# Side-chain requirements for a nanobody against ribonuclease P protein component 4

A protein surface that mixes charged, polar and nonpolar groups sets a binder competing demands: greasy side chains benefit from being covered, whereas polar ones need a partner for the water they lose. The site considered here, on ribonuclease P protein component 4 from a Candidatus Aenigmatarchaeota archaeon, posed this problem with strands bearing arginine, threonine and valine beside an asparagine-containing loop.

Target sequence: MKAARSRSRRPQAWTNIAKERIGILVSLAEKEAKRHPERTKRYVDLARRIGMRYNVRLDKGTRIRICKECSSFLIPGYNCTVRTRSDKQSLVVTCNKCGSVKRYPYSKEKKA

Starting nanobody: EVQLVESGGGLVQTGDSLRLSCAASGSSGDFELMAWFRQAPGKQRELVARVSDDDDIHYADFAKVRFTISRDTAKQTVYLQMSSLRPEDTAVYYCAVTYDYRRYWGQGTQVTVSS

Computed backbone of the complex, before any changes:
């Protein structure tokens, strides 16, 4: 019968900690991307696993900078090609490490 | 369903050339990307070259000088012209395409370069 010590907490504090750790890992991946591609891949893989484990989505700005297929941190002109395709109203990103192609539609918006 | 058939592989000698072909079928529209990959024994599969539907081309560093990728849109076919082949080019060569932003793979064709 004794019980229980249920002082462990899983609430939004876990989610906040996960978001913080993901942010740190993404920042490290960006910093190391050119000099240490294997280390960068490990940081990206870990950030993605933390997001899956704690049900925390990476934000859109981060997802665009990561190849979902090979976990490379994408740097335009270095390891990926980014083109605006007006005929498709989209930004098209091609990872030159693994050949993954991702399309990001954009809506026309007012220009100031 | 997209299907890919590679051809043109075989046994050749150092210095020879080969032209690989990959015919794609089962799509009603253009492929966003057509590509060649290779996998040598004991190594990971690696990109050799790729071409987009607006003719943007990229080569891996080892391929830039000796290999040329091209495509024939009317035949839905992508080619890899390989020149000055070396024993280290020995691998299974795979065709890959992206259709509706999904990747499809061929079964591969063996290229063996003897000394």
């Amino acid at each position: 019968m004794k019980a229980a010590r249920s002082r462990s907490r899983r609430p939004q504090a876990w989610t906040n900690i996960a978001k913080e750790r993901i942010g740190i890992l993404v920042s490290l991946a960006e910093k190391e991307a050119k000099r240490h591609p294997e280390r960068t891949k490990r940081y990206v893989d870990l950030a993605r696993r933390i997001g899956m484990r704690y049900n925390v989505r990476l934000d859109k700005g981060t997802r665009i900078r990561i190849c979902k297929e090979c976990s490379s941190f994408l740097i335009p002109g270095y390891n990926c090609t980014v083109r605006t395709r007006s005929d498709k109203q989209s930004l098209v990103v091609t990872c030159n490490k693994c050949g993954s192609v991702k399309r990001y539609p954009y809506s026309k918006e007012k220009k100031a | 369903e997209v299907q890919l058939v590679e051809s043109g592989g075989g046994l050749v000698q150092t210095g020879d050339s080969l032209r690989l072909s990959c015919a794609a079928s089962g799509s009603s529209g253009d492929f966003e990307l057509m590509a060649w990959f290779r996998q040598a024994p004991g190594k990971q599969r690696e990109l050799v070259a790729r071409v987009s539907d607006d003719d943007d081309i990229h080569y891996a560093d080892f391929a830039k000088v000796r290999f040329t990728i091209s495509r024939d849109t009317a035949k839905q076919t992508v080619y890899l012209q390989m020149s000055s082949l070396r024993p280290e080019d020995t691998a299974v060569y795979y065709c890959a395409v992206t259709y509706d932003y999904r990747r499809y793979w061929g079964q591969g064709t063996q290229v063996t370069v003897s000394s």

All structures and changes in binding described here were predicted by calculation, and none was measured. Residues are numbered sequentially along each chain, without an antibody scheme. A script chose the substitutions, and each variant was compared with the baseline, the best design up to that point.

In the starting model, the binder's CDR2 loop set Asp53, Asp54 and Asp56 against a basic patch formed by target Arg83, Arg85 and Lys88. Binder Leu33 in CDR1 and Tyr101 in CDR3 met target Val101, while framework residues Phe37 and Leu47 rested on target Cys98 and Asn96, respectively. Each chain had its own Arg103.

## Contacts across the CDR loops

Asp54Thr/Thr98Val/Arg103Tyr gave a large predicted loss. In the baseline, binder Asp54 formed salt bridges with target Arg83 and Arg85, binder Thr98 grazed target Val101, and binder Arg103 hydrogen-bonded to the backbone of target Cys98. The variant could not be placed reliably on the target, and no single substitution could be blamed.

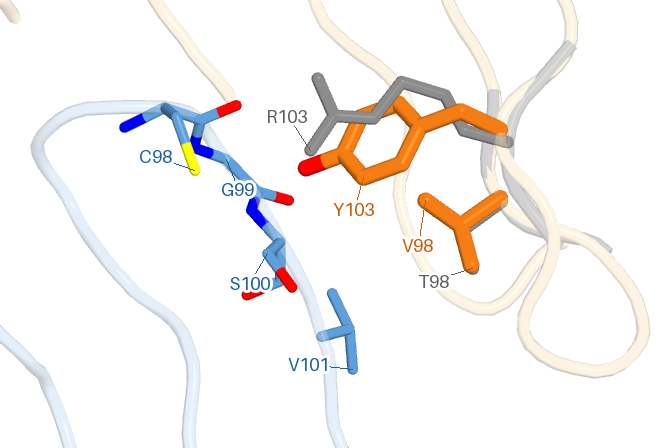
Arg103Tyr and Thr98Val are overlaid on the baseline pose, with old side chains gray, new ones orange, and target Cys98, Gly99, Ser100 and Val101 blue. The close-ups each come from a single predicted structure, whose polar contacts are dashed; the description keeps to bonds found in a majority of the models.

Computed binding went down sharply with Asp53Asn/Asp56Val/Tyr101Leu. Binder Asp53 had paired with target Arg85 and Lys88, and Asp56 with target Arg83, while the Tyr101 ring lay against target Val101 and Arg103. No dependable complex emerged, and the cost of removing charge could not be separated from that of removing the ring.

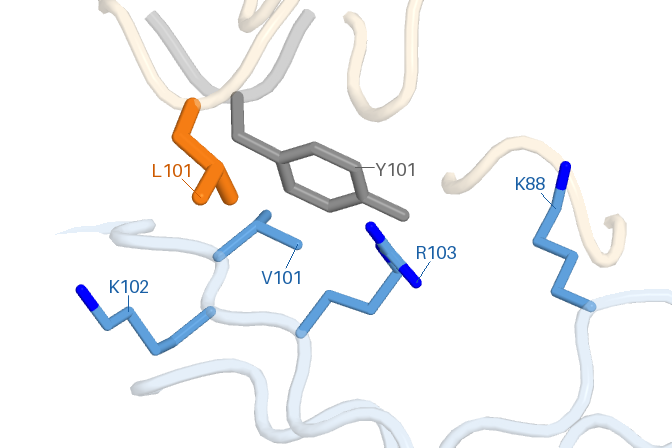
Tyr101Leu is superimposed on the baseline pose beside target Val101 and Arg103.

Arg50Lys/Asp54Glu/Arg103Lys was strongly disfavored by the calculation, which left its orientation uncertain. Binder Arg50 had hydrogen-bonded to target Thr81 and Asn96, and the other replaced residues had supplied the salt bridges and backbone bond described above. Every charge was preserved, suggesting that geometry mattered: lysine lacks arginine's flat array of hydrogen-bond donors, and glutamate reaches farther than aspartate.

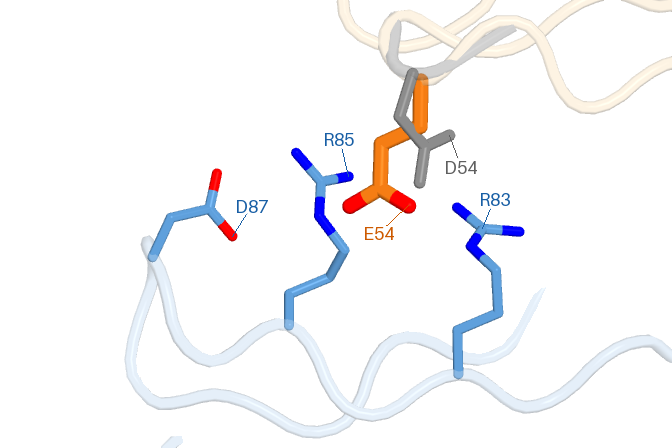
Asp54Glu is laid onto the baseline pose near target Arg83, Arg85 and Asp87.

Leu33Ala alone was predicted to weaken binding greatly. The binder's leucine had covered target Thr94, Gly99 and Val101, whereas the alanine variant had no well-defined placement. A methyl group was probably too short to shield this patch from water.

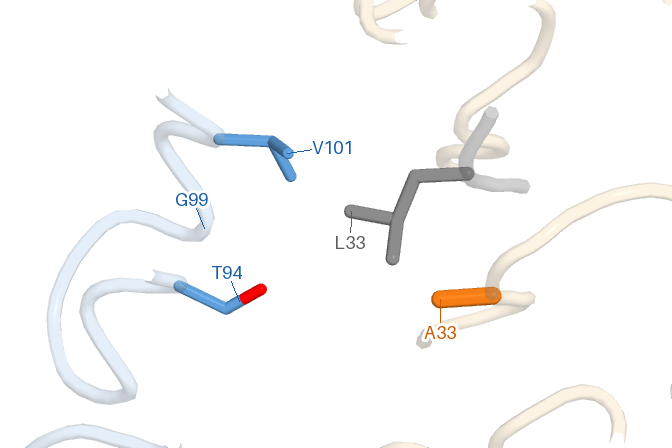
Leu33Ala is shown with target Thr94, Gly99 and Val101.

## CDR2 and the basic patch

Asp54Asn produced a predicted gain and became the baseline. The aspartate's salt bridges with target Arg83 and Arg85 gave way to packing of the neutral amide against Arg83. Binder Asp53 acquired a salt bridge to that arginine as Asp56 lost its own, and binder Leu33 lost contact with target Gly99. The clustered carboxylates may have repelled one another, so that neutralizing this one let a neighbor pair more effectively.

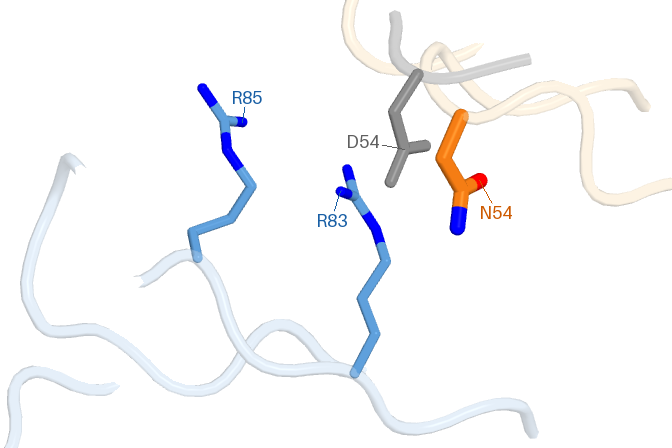
Asp54Asn appears beside target Arg83 and Arg85.

With Asn54Asp/Asp56Ser/His58Phe, computed binding went down. The restored aspartate only brushed target Arg83, and Ser56 found no lasting partner where Asp56 had lightly touched target Thr81. Phe58 lay against target Asn96 as histidine had, but binder Arg50 came away from target Thr94. Reversing the preceding substitution plausibly contributed, although its share was not isolated.

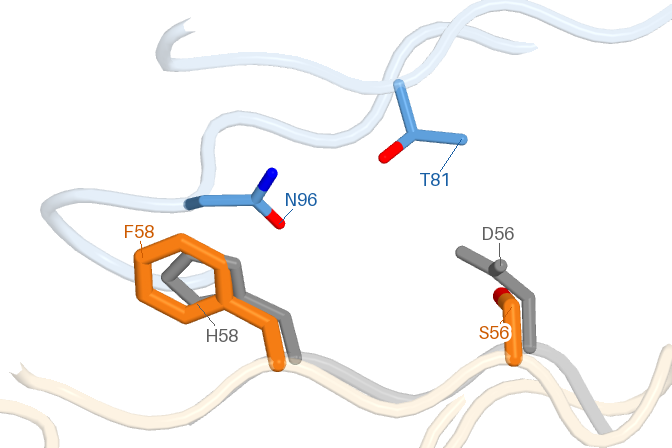
His58Phe and Asp56Ser are drawn with target Thr81 and Asn96.

Asp56Asn brought a large predicted loss. Both side chains made only marginal contact with target Thr81, so the contacts did not explain the result. Longer-range attraction to the basic patch was one possibility. The same acid-to-amide exchange thus had opposite computed effects at binder positions 54 and 56.

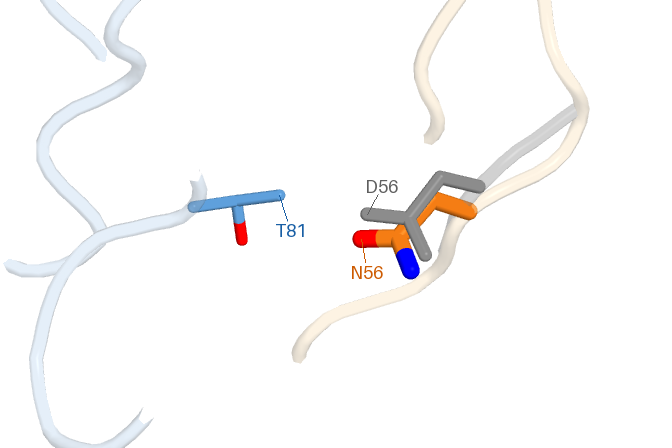
Asp56Asn is shown next to target Thr81.

## CDR1 and CDR2 across the strands

The calculation heavily disfavored Leu33Ile/Arg50Ser/Thr98Ile. Binder Leu33 and Thr98 had both rested on target Val101, and Arg50 had lain over target Thr94 while hydrogen-bonding to Thr81 and Asn96. No trustworthy arrangement was found for the variant. Serine was probably too short to replace those bonds, though either isoleucine might also have fitted poorly.

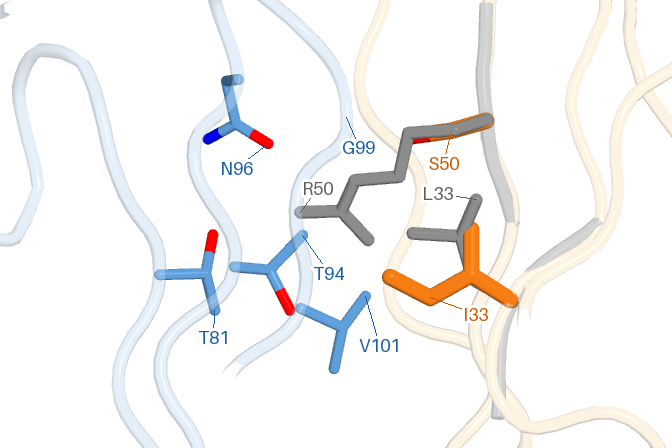
Leu33Ile and Arg50Ser are overlaid on the baseline pose with target Thr81, Thr94, Asn96, Gly99 and Val101.

Ser52Ile/Asp53Glu/His58Phe was predicted to strengthen binding and was carried forward alongside Asp54Asn. Whereas Ser52 had scarcely reached target Thr94, Ile52 lay against target Arg83. Glu53 kept the salt bridges to target Arg83 and Arg85, and Phe58 kept the contact with target Asn96. Binder Leu33 also regained target Gly99. In exchange, binder Arg50 and Asn54 ceased packing against target Thr94 and Arg83, respectively, and binder Arg103 lost its bond to the target Cys98 backbone.

Arginine offers a nonpolar stalk as well as a charged tip, so an isoleucine beside an acid may have suited both parts. The predicted gain nevertheless belonged to the substitutions as a set.

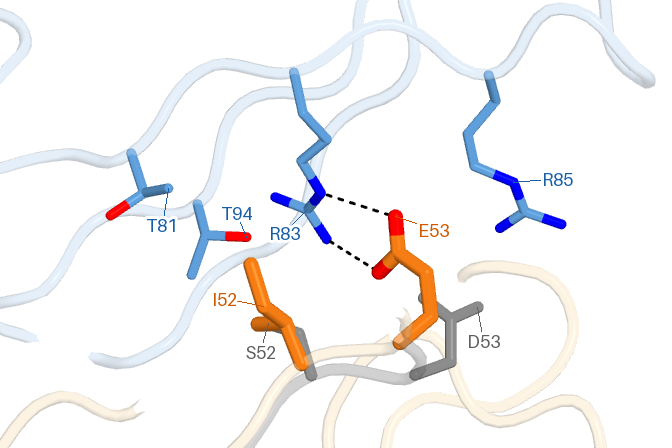
Asp53Glu and Ser52Ile are shown among target Thr81, Arg83, Arg85 and Thr94.

Computed binding fell steeply for Asp30Glu/Leu33Arg/Arg50Glu, which yielded no reliable complex. In the new baseline, binder Asp30 paired with target Arg85, Leu33 covered target Gly99 and Val101, and Arg50 bonded to target Thr81 and Asn96. Placing a charge on the nonpolar patch and exchanging a hydrogen-bond donor for an acceptor were both plausible costs.

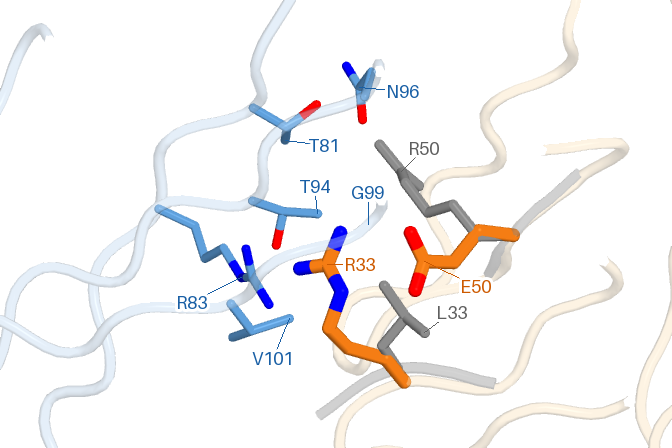
Leu33Arg and Arg50Glu are laid onto the baseline pose near target Thr81, Arg83, Asn96, Gly99 and Val101.

Asp56Leu was predicted to weaken binding markedly. The aspartate had merely skimmed target Thr81, yet with leucine the binder's position became uncertain. Direct contacts again offered no explanation, but every variant lacking this carboxylate had been disfavored, consistent with a role in electrostatics or in shaping CDR2.

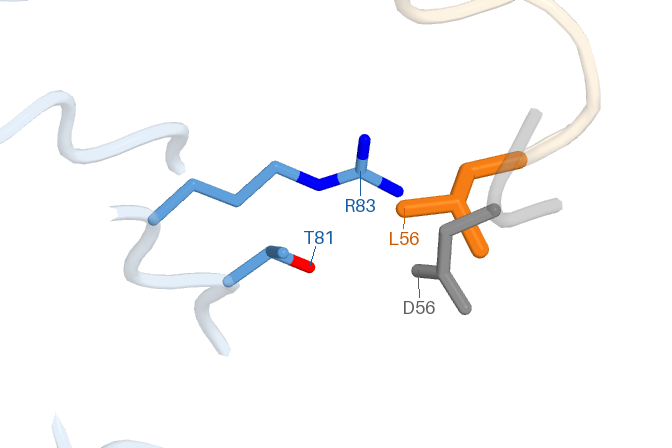
Asp56Leu appears with target Thr81 and Arg83.

## The target's Gly99–Val101 patch and its surroundings

Asp30Glu/Leu33Asp/Arg103Ser led to a large predicted loss and no credible binding geometry. It lengthened the acid paired with target Arg85, put a carboxylate where leucine had covered target Gly99 and Val101, and removed the binder arginine that now bonded to the target Gly99 backbone. Stripping water from an unpaired acid is costly, making Asp33 a likely but unproven contributor.

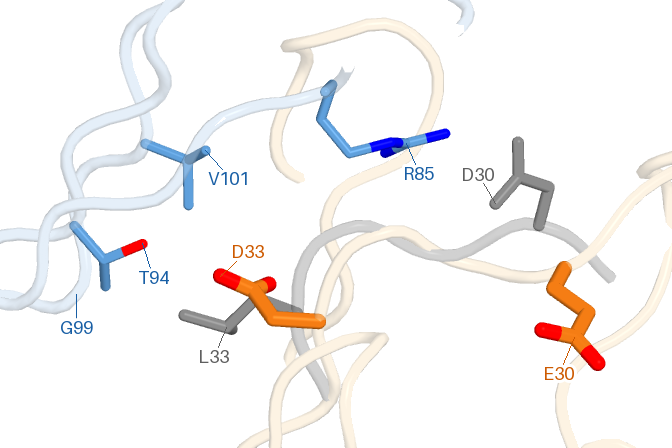
Leu33Asp and Asp30Glu are superimposed on the baseline pose with target Arg85, Thr94, Gly99 and Val101.

Ile52Lys/Asn54Ala/Tyr101Ile was also strongly disfavored by the calculation. Binder Asn54 had no persistent partner, but Ile52 had leaned on target Arg83, and Tyr101 on target Val101 and Arg103. The new contacts could not be established. Lysine may have been repelled by the basic patch, and isoleucine lacked tyrosine's broad face.

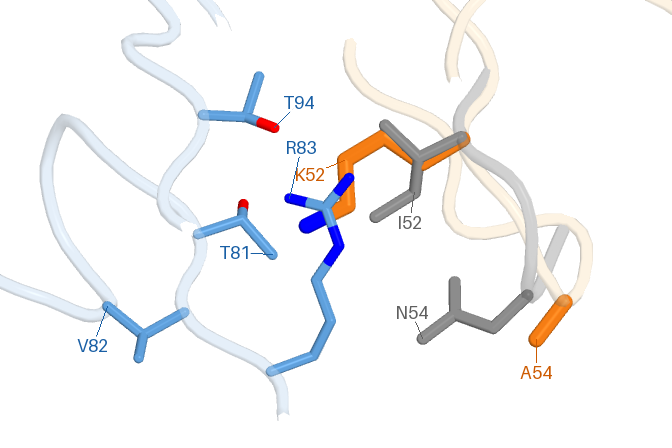
Ile52Lys and Asn54Ala are overlaid on the baseline pose beside target Thr81, Val82, Arg83 and Thr94.

Leu33Tyr sent computed binding far down. Tyrosine retained leucine's contacts with target Gly99 and Val101 and added Thr94, while binder Arg103 gained a bond to the target Cys98 backbone and packing against target Gly99. These added contacts did not account for the loss. Together with Leu33Ala, the result suggested a site suited to a medium-sized aliphatic group.

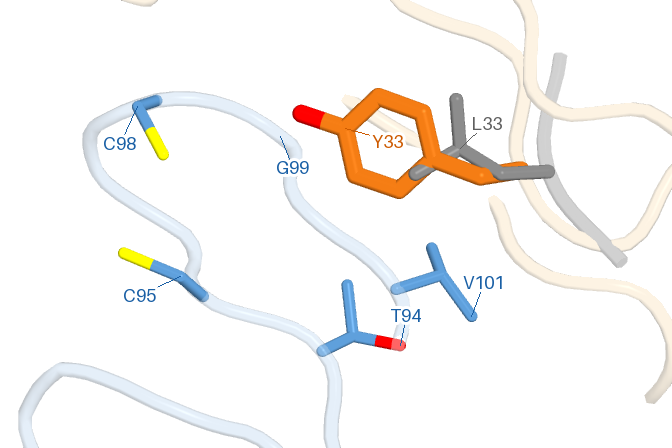
Leu33Tyr is drawn with target Thr94, Cys95, Cys98, Gly99 and Val101.

Arg103Asn in the binder caused a large predicted loss. Arginine had hydrogen-bonded to the backbone of target Gly99, whereas asparagine made no sustained contact. An amide can also donate hydrogen bonds, so the missing property was probably reach or positive charge.

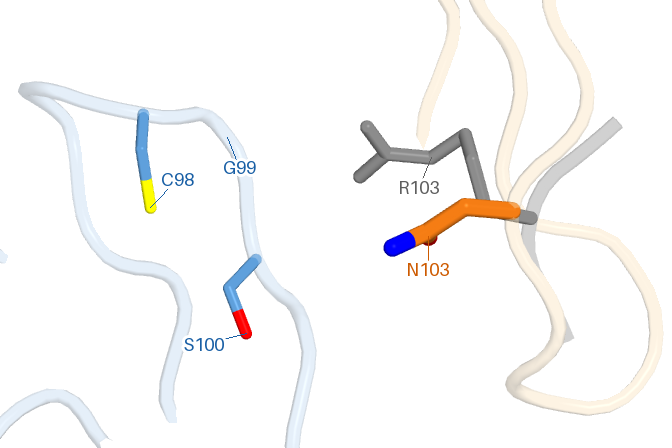
Binder Arg103Asn is shown near target Cys98, Gly99 and Ser100.

Tyr101Lys was predicted to weaken binding severely. The binder's ring had lain against target Val101 and Arg103, and the lysine variant could not be positioned with confidence. A flexible cation presumably offered less packing surface while bringing like charge toward the target arginine.

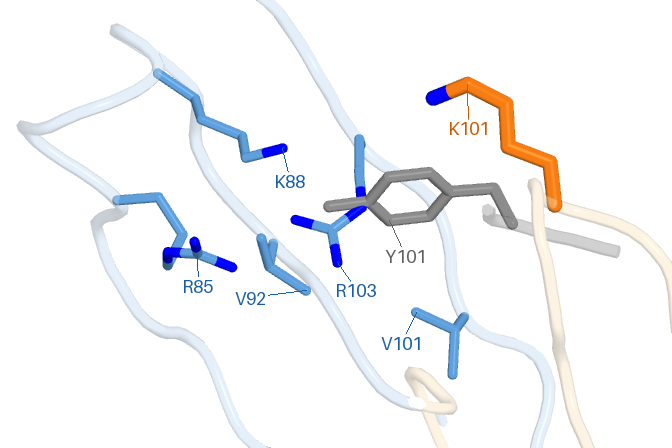
Tyr101Lys appears with target Arg85, Lys88, Val92, Val101 and Arg103.

## The interface as a whole

The best design overall carried Ser52Ile/Asp53Glu/Asp54Asn/His58Phe, all in CDR2. It showed a large predicted gain over the starting nanobody, and its interface was modelled with confidence.

Final sequence: EVQLVESGGGLVQTGDSLRLSCAASGSSGDFELMAWFRQAPGKQRELVARVIENDDIFYADFAKVRFTISRDTAKQTVYLQMSSLRPEDTAVYYCAVTYDYRRYWGQGTQVTVSS

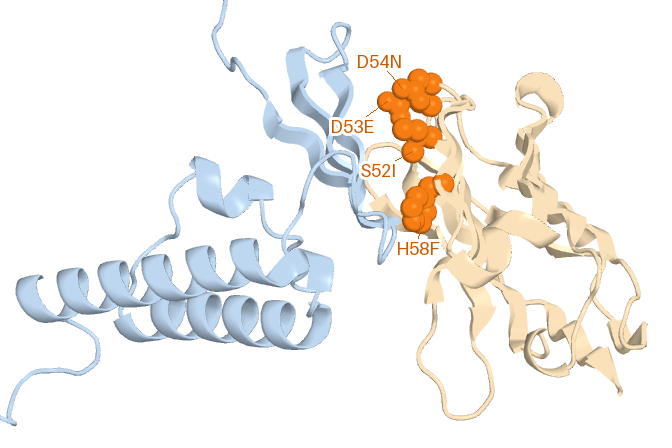
The final complex is shown with the target pale blue, the binder pale orange and the side chains that differ from the start as orange spheres.

At the target's basic patch, the predictions favored selectively placed acids combined with nonpolar packing: binder Asp30 toward target Arg85, Glu53 toward target Arg83 and Arg85, and Ile52 along target Arg83. They preferred neutral asparagine at binder position 54 but aspartate at 56, despite its slight direct contact. Around target Asn96, the favored design offered hydrogen bonding from Arg50 and packing from Leu47 and Phe58, with Phe37 on nearby target Cys98. Binder positions 30, 50, 52, 53 and 58 were varied only in combination, and the framework contacts were untested.

Single substitutions gave firmer guidance near target Val101, which binder Glu32 and Thr98 also touched. There the predictions favored a medium aliphatic leucine at binder position 33, an aromatic tyrosine at 101, and an arginine at 103 long enough to reach the target backbone. They argued against shrinking or enlarging Leu33, replacing Tyr101 with a cation, shortening binder Arg103, or removing the charge of Asp56.